# Design review: a nanobody against OIG-1

The target is OIG-1, an immunoglobulin domain-containing protein from Caenorhabditis elegans. Its site is a face of β-strands and adjoining loops, where hydrophobic side chains lie among polar and acidic ones.

Target sequence: KSSHIEDLDFTDHTNGSPKISRSSYFKQDFRLGYKLKLFCESSGNPRPQIVWYHRGVEVNPDHNRTIRFSIHGDTVSSHLEVDPTSIGDKGEYECVATNLKGSRVKKFLTDYQY

Starting nanobody: QLQLVESGGGLVQPGGSLRLSCEASGSTSNILATAWYRQAPGKQRELVAWIGRNGGIYYADSVKGRFTISRDNAKNTVYLQMNSLRPEDTAIYYCAAAVYEGGEAYDHWGKGTPVTVSS

Modelled complex:
């Protein structure tokens, strides 16, 4: 019988794989030229890492995109901000939390308003 | 399509060193994490080392201080430097990646590279 790492370290966790503890609502529209803000928070043991995707393509920080992380215990929080937004910023966004025990995905749908 | 190819295995004496390579090709931008597992005859597959996209690193207790996992993004390759090898490290070593594709996360496995530590 093998021992799982989670069984040895923490008695109040079932397996420690990532969970999404808080996030923005699924539908997140934006006004063209203004900010789009998405929020995602994950907990797990070990603490997960968060990667953002837009339409299946990883979002990397650039002149219009900022990704911030905050860490508190077994929890990581991340904000993705797109500023200014353009027509191409609509569609599905995904927050993917990963640790050695697995991955968890939270999805968002965005569209623009004039 | 993602492919993972392990290399660097072989026969080595106790106390020796080997460096395993896991080269990824295809859809490598979707890799969330890469890990080395090993499986000795008659035993269950066990995690050896893990490296996350954002640089988090974890090791099994049995290899801490002797093995080092690292990543070269330009070559799409993850390495496992194995020092101070012991007969108990004898196993087939597998590279595995957690992948995000098509809206889902899943594991992709290499075919393995054998390592034998004996005199």
């Amino acid at each position: 019988k093998s021992s799982h790492i989670e069984d040895l370290d923490f008695t109040d966790h079932t397996n420690g794989s990532p969970k999404i503890s808080r996030s923005s609502y699924f539908k997140q529209d934006f006004r063209l030229g203004y900010k789009l803000k998405l929020f995602c928070e994950s907990s797990g043991n070990p603490r997960p890492q968060i990667v953002w995707y837009h339409r299946g393509v990883e979002v990397n920080p650039d002149h219009n995109r900022t990704i911030r992380f905050s860490i508190h215990g077994d929890t990581v929080s991340s904000h993705l901000e797109v500023d200014p937004t353009s027509i191409g910023d609509k569609g599905e966004y995904e927050c993917v939390a990963t640790n050695l025990k697995g991955s968890r995905v939270k999805k968002f749908l965005t569209d623009y308003q004039y | 399509q993602l492919q993972l190819v392990e290399s660097g295995g072989g026969l080595v004496q106790p106390g020796g060193s080997l460096r395993l390579s896991c080269e990824a090709s295809g859809s490598t931008s979707n890799i969330l994490a890469t890990a080395w597992y090993r499986q000795a005859p008659g035993k269950q597959r066990e995690l050896v080392a893990w490296i996350g996209r954002n640089g988090g690193i974890y090791y099994a207790d049995s290899v801490k201080g002797r093995f080092t996992i690292s990543r070269d993004n330009a070559k799409n390759t993850v390495y496992l430097q194995m020092n101070s090898l012991r007969p108990e490290d004898t196993a087939i070593y597998y590279c595995a990646a957690a992948v995000y594709e098509g809206g889902e996360a899943y594991d992709h496995w290499g075919k393995g590279t054998p390592v034998t530590v004996s005199s």

Numbering runs sequentially along each chain, without an antibody scheme. All structures and outcomes here are computed predictions, not laboratory measurements.

At the start, binder Leu32 in CDR1 and Tyr100 in CDR3 rest on target Tyr53 and Val96, while CDR2 meets target Gln49, Glu58 and Leu100. Each round is compared with the template, the best design so far.

## Round 1: Arg53→Tyr and Asn54→Ser

These CDR2 swaps enhance predicted affinity. Binder position 53 trades a salt bridge with target Glu58 for packing and a hydrogen bond there, and still touches target Val51. Both positions keep their backbone hydrogen bonds to target Gln49. The pose shifts, and neither swap can be credited alone. Both enter the template.

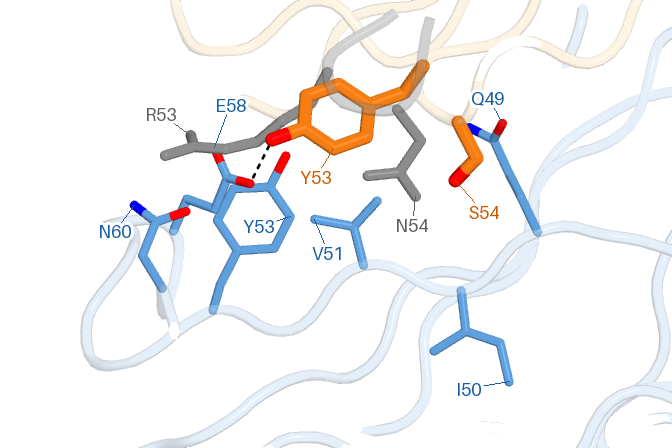
Arg53→Tyr and Asn54→Ser, with old side chains gray and new ones orange, near target Gln49, Val51 and Glu58 in blue. Throughout, dashed lines are the polar contacts of just the one model drawn; the text follows the consensus of the predictions, so the two can differ.

## Round 2: Ala98→Arg, Gly102→Pro and Ala105→Val

This CDR3 variant looks like a better binder in the prediction. Where Ala98 touched target Phe10, Arg98 hydrogen-bonds to target Ser103 and the backbone of Asn99 and Gly102. Binder Pro102 gains contact with target Gly56, and binder Val105 settles against target Ser103.

As the pose shifts, binder Tyr100 and Gly103 form hydrogen bonds to target Glu94, while contacts with target Thr98, Val105 and Lys107 lapse. Arginine's reach and proline's stiffness may help seat the loop. All three swaps carry forward.

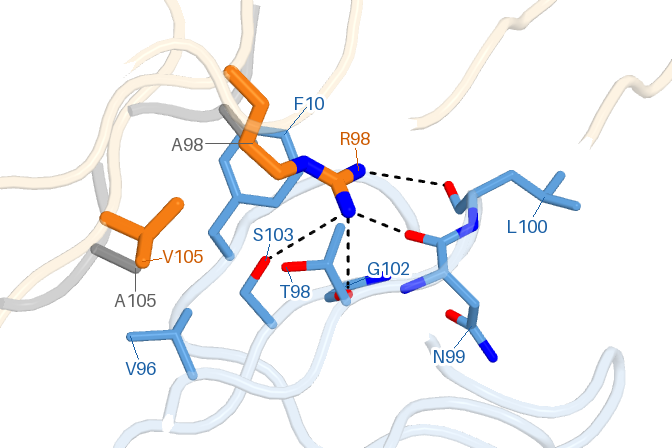
Ala98→Arg and Ala105→Val near target Phe10, Asn99, Gly102 and Ser103.

## Round 3: Tyr53→Arg, Ser54→Asn and Pro102→Arg

As modelled, this variant behaves as a severely compromised binder. Arg53 regains the salt bridge to target Glu58 but leaves Val51, and Asn54 still holds target Gln49. Arg102 finds no lasting partner in place of target Gly56, and binder Gly103 loses its bond to target Glu94. A loosened CDR3 is a plausible cause. The template stands.

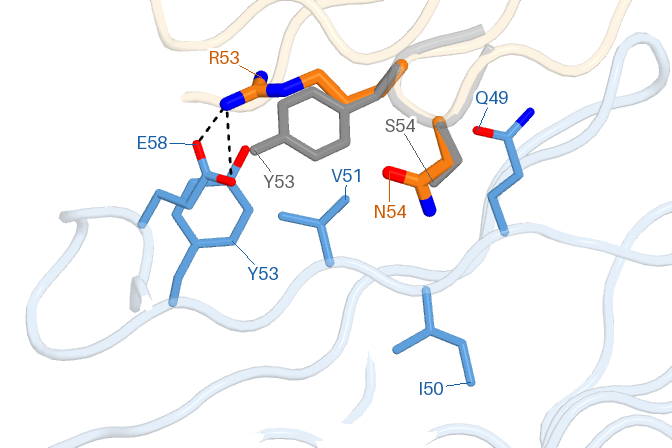
Tyr53→Arg and Ser54→Asn beside target Gln49, Val51 and Glu58.

## Round 4: Tyr53→Arg, Glu104→Ser and Val105→Ala

The computed effect on binding is about neutral. Arg53 again exchanges packing for the salt bridge with target Glu58. Ser104 only grazes target Val105, where glutamate had no steady partner, and Ala105 draws back from target Ser103. None of the swaps is kept.

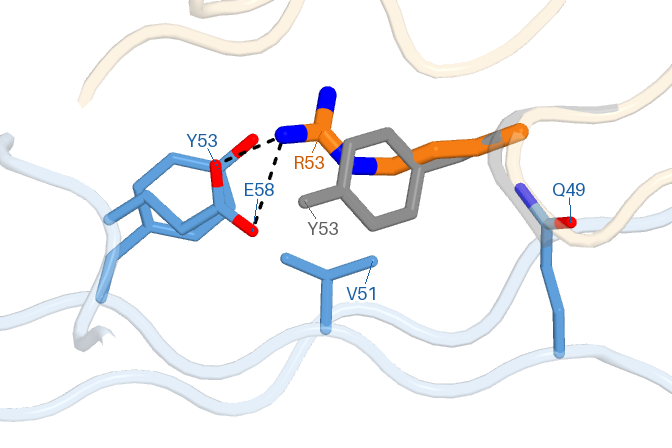
Tyr53→Arg with target Gln49, Val51 and Glu58.

## Round 5: Glu101→Arg and Val105→Ala

These swaps are predicted to enhance affinity. Binder position 101 only brushes target Glu94 before and after, while Ala105 replaces packing on target Ser103 with glancing contacts to His4, Ser103 and Val105. The contacts do not explain the gain, though replacing a negative charge near target Glu94 may ease repulsion. Both swaps join the template.

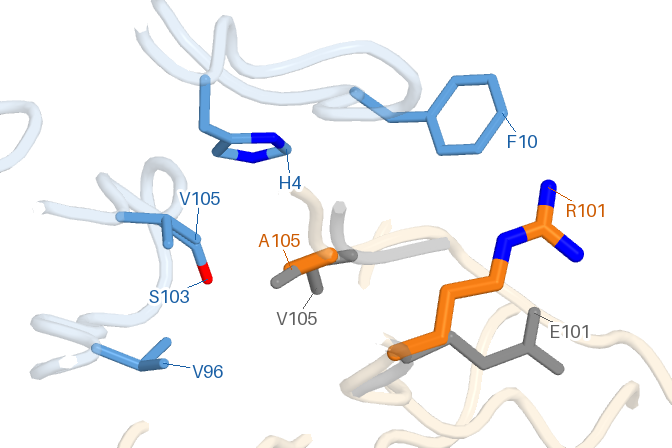
Val105→Ala and Glu101→Arg with target His4, Ser103 and Val105.

## Round 6: Tyr53→Ser and Glu104→Ser

The modelled variant looks like neither a better nor a worse binder. In a shifted pose, Ser53 gives up target Val51 and Glu58 but adds a hydrogen bond to Gln49 alongside the backbone one. Binder position 104 remains peripheral. The tyrosine ring appears dispensable here, and the template is unchanged.

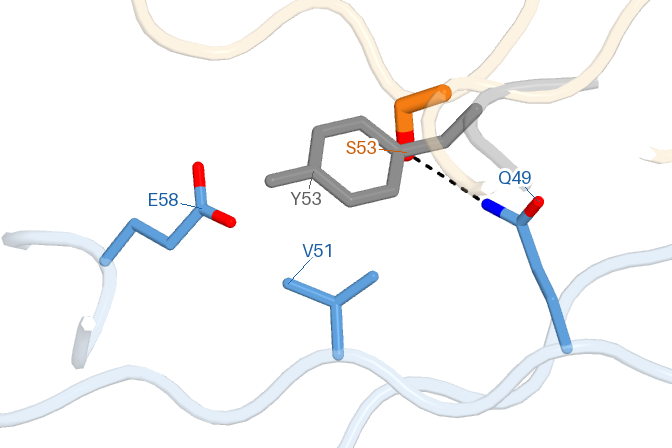
Tyr53→Ser near target Gln49, Val51 and Glu58.

## Round 7: Tyr53→Arg and Ser54→Asn

This variant is predicted to bind about as well as the template, which stays. Both residues keep their backbone bonds to target Gln49, though binder Leu32 loses its own, and Arg53 pairs with target Glu58. Since this reverses round 1 at no clear cost, that pair's advantage seems to depend on the surrounding design. It also points toward Pro102→Arg as the problem in round 3.

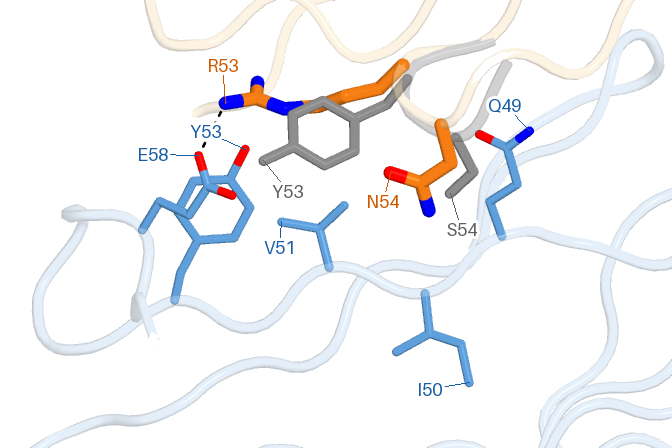
Tyr53→Arg and Ser54→Asn with target Gln49, Val51 and Glu58.

## Round 8: Gly52→Leu, Gly103→Phe and Ala105→Gln

The predicted effect is strongly unfavorable for binding. In the template, Gly52 skims target Gln49, Gly103 bonds through its backbone to target Glu94, and Ala105 makes only light contacts. The variant has no reliable pose, so crowding by the larger side chains is only a guess. The swaps are dropped.

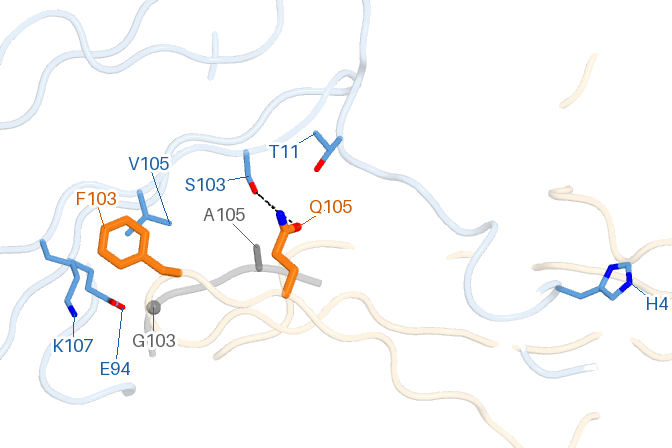
Gly103→Phe and Ala105→Gln near target His4, Glu94 and Lys107.

## Round 9: Leu32→Asn and Tyr53→Met

These swaps sharply reduce predicted affinity. The variant cannot be placed with confidence and is set aside. Template Leu32 covers target Val51, Tyr53 and Val96, a hydrophobic patch poorly suited to asparagine's amide. Because binder position 53 tolerates arginine and serine, losing leucine is the likelier cause, though it is not isolated.

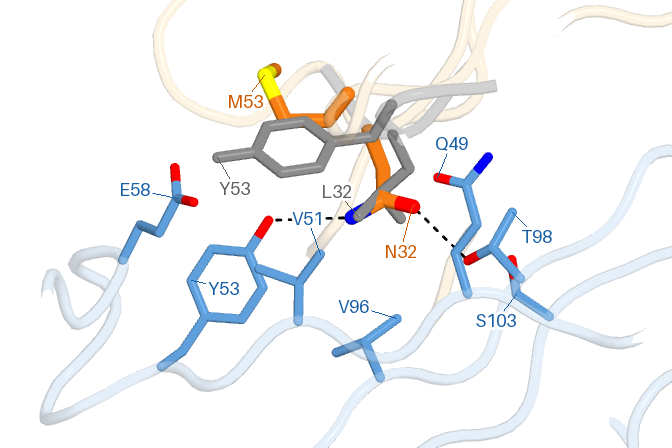
Leu32→Asn and Tyr53→Met with target Val51, Tyr53, Glu58 and Val96.

## Round 10: Ser54→Asn and Glu104→Ser

In the prediction, this variant looks like neither a stronger nor a weaker binder. Asn54 preserves the contacts with target Gln49, and Ser104 now rests on target His4. Other contacts appear near the target's N-terminus, while binder Leu32 leaves target Val51. The exchange brings no net gain, and the template holds.

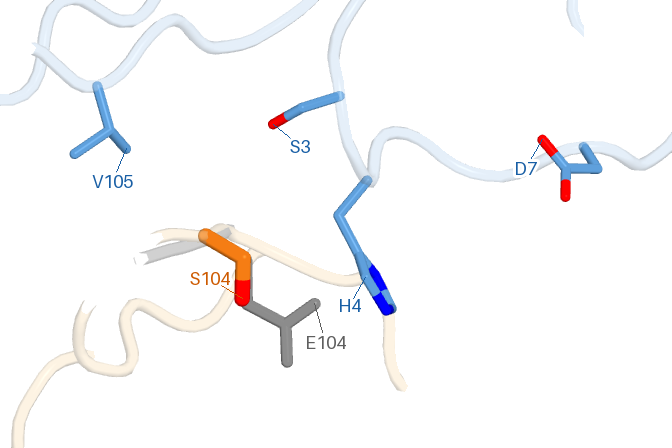
Glu104→Ser beside target Ser3, His4, Asp7 and Val105.

## Round 11: Pro102→His and Tyr106→Asn

The computed variant behaves as a much poorer binder and is not kept. His102 loses target Gly56, while binder position 106 has no stable contact either way. The pose moves, breaking hydrogen bonds from binder Arg98 to target Ser103 and from binder Gly103 to target Glu94. The echo of round 3 suggests that proline maintains the loop's shape.

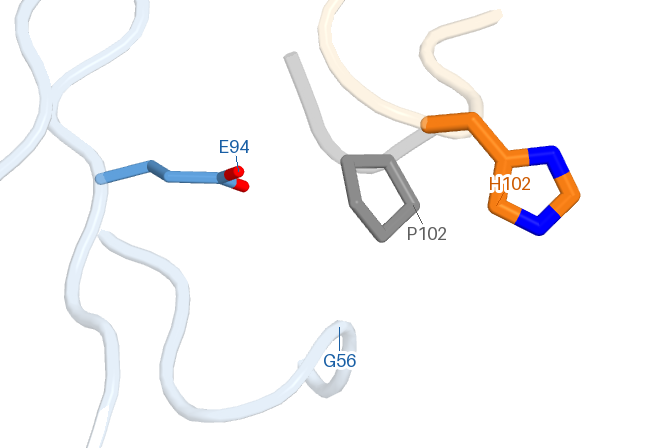
Pro102→His near target Gly56 and Glu94.

## Round 12: Ala33→Tyr, Tyr58→Trp and Asp107→Tyr

The expected effect on binding is highly unfavorable. Template Ala33 grazes target Thr98, Tyr58 lies against target Leu100, and Asp107 skirts target Leu8 and Asp9. The larger aromatics may not fit, but without a trustworthy pose the cause stays open. The template remains.

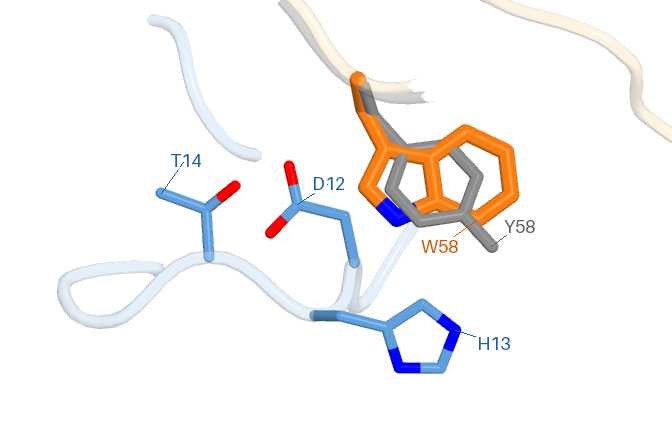
Tyr58→Trp, with the old binder overlaid on the new pose, near target Asp12, His13 and Thr14.

## Round 13: Tyr53→Thr and Gly103→Tyr

These swaps greatly reduce modelled affinity and are discarded. Thr53 retains only the backbone bond to target Gln49. Tyr103 keeps the bond to target Glu94 and adds packing and hydrogen bonds with Glu92 and Lys107. However, the pose shifts, and binder positions 32 and 53 both leave target Val51. The new contacts may come at the price of a poorer overall fit.

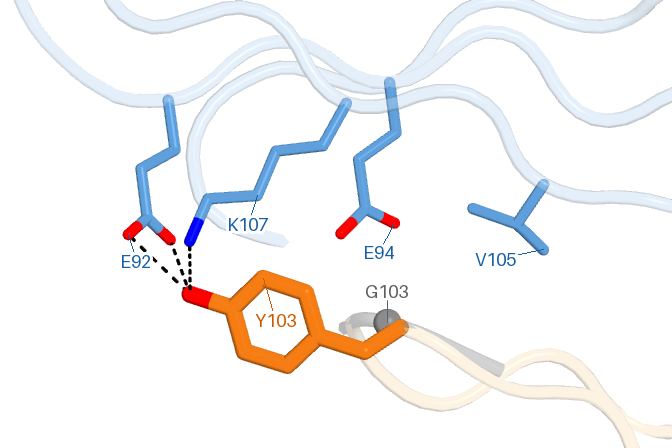
Gly103→Tyr with target Glu92, Glu94 and Lys107.

## Round 14: Asn30→Trp and Ala33→Gln

This CDR1 variant looks like a far worse binder in the prediction. Template Asn30 lightly touches target Tyr53 and Gly56, and Ala33 sits near target Thr98. No dependable pose emerges, but added bulk around binder Leu32 could keep it from seating. Neither swap is kept.

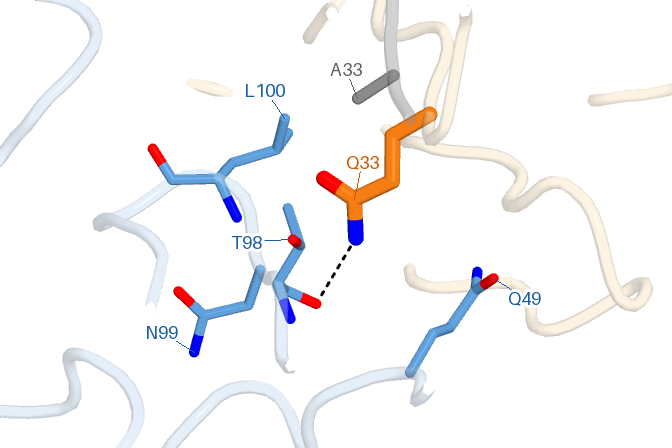
Ala33→Gln near target Gln49, Thr98, Asn99 and Leu100.

## The best design and what the target wants

The round 5 template is the overall best, with predicted binding far better than the start. It carries Arg53→Tyr, Asn54→Ser, Ala98→Arg, Glu101→Arg and Gly102→Pro, and its interface is modelled with confidence.

Final sequence: QLQLVESGGGLVQPGGSLRLSCEASGSTSNILATAWYRQAPGKQRELVAWIGYSGGIYYADSVKGRFTISRDNAKNTVYLQMNSLRPEDTAIYYCAARVYRPGEAYDHWGKGTPVTVSS

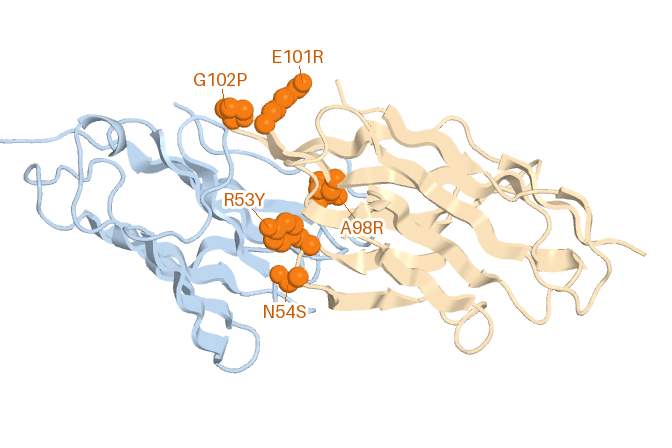
The final complex, with the target pale blue, the binder pale orange and side chains that differ from the start as orange spheres.

The predictions favor hydrophobic cover for the target's Val51, Tyr53 and Val96 patch, supplied by binder Leu32 and Tyr100, with the binder's aromatic Trp50 and Tyr58 against target Leu100. In CDR3, they favor a long hydrogen-bond donor at 98 reaching target Ser103, arginine over glutamate at 101, and a Pro102–Gly103 pair meeting target Gly56 and Glu94. These preferences come from grouped swaps, and Trp50 and Tyr100 are never varied.

Binder positions 53 and 54 accept several polar side chains while keeping their backbone bonds to target Gln49, and 104 tolerates serine. The predictions disfavor combinations that make position 32 polar, remove Pro102, or add bulk at binder Ala33, Gly52 or Gly103.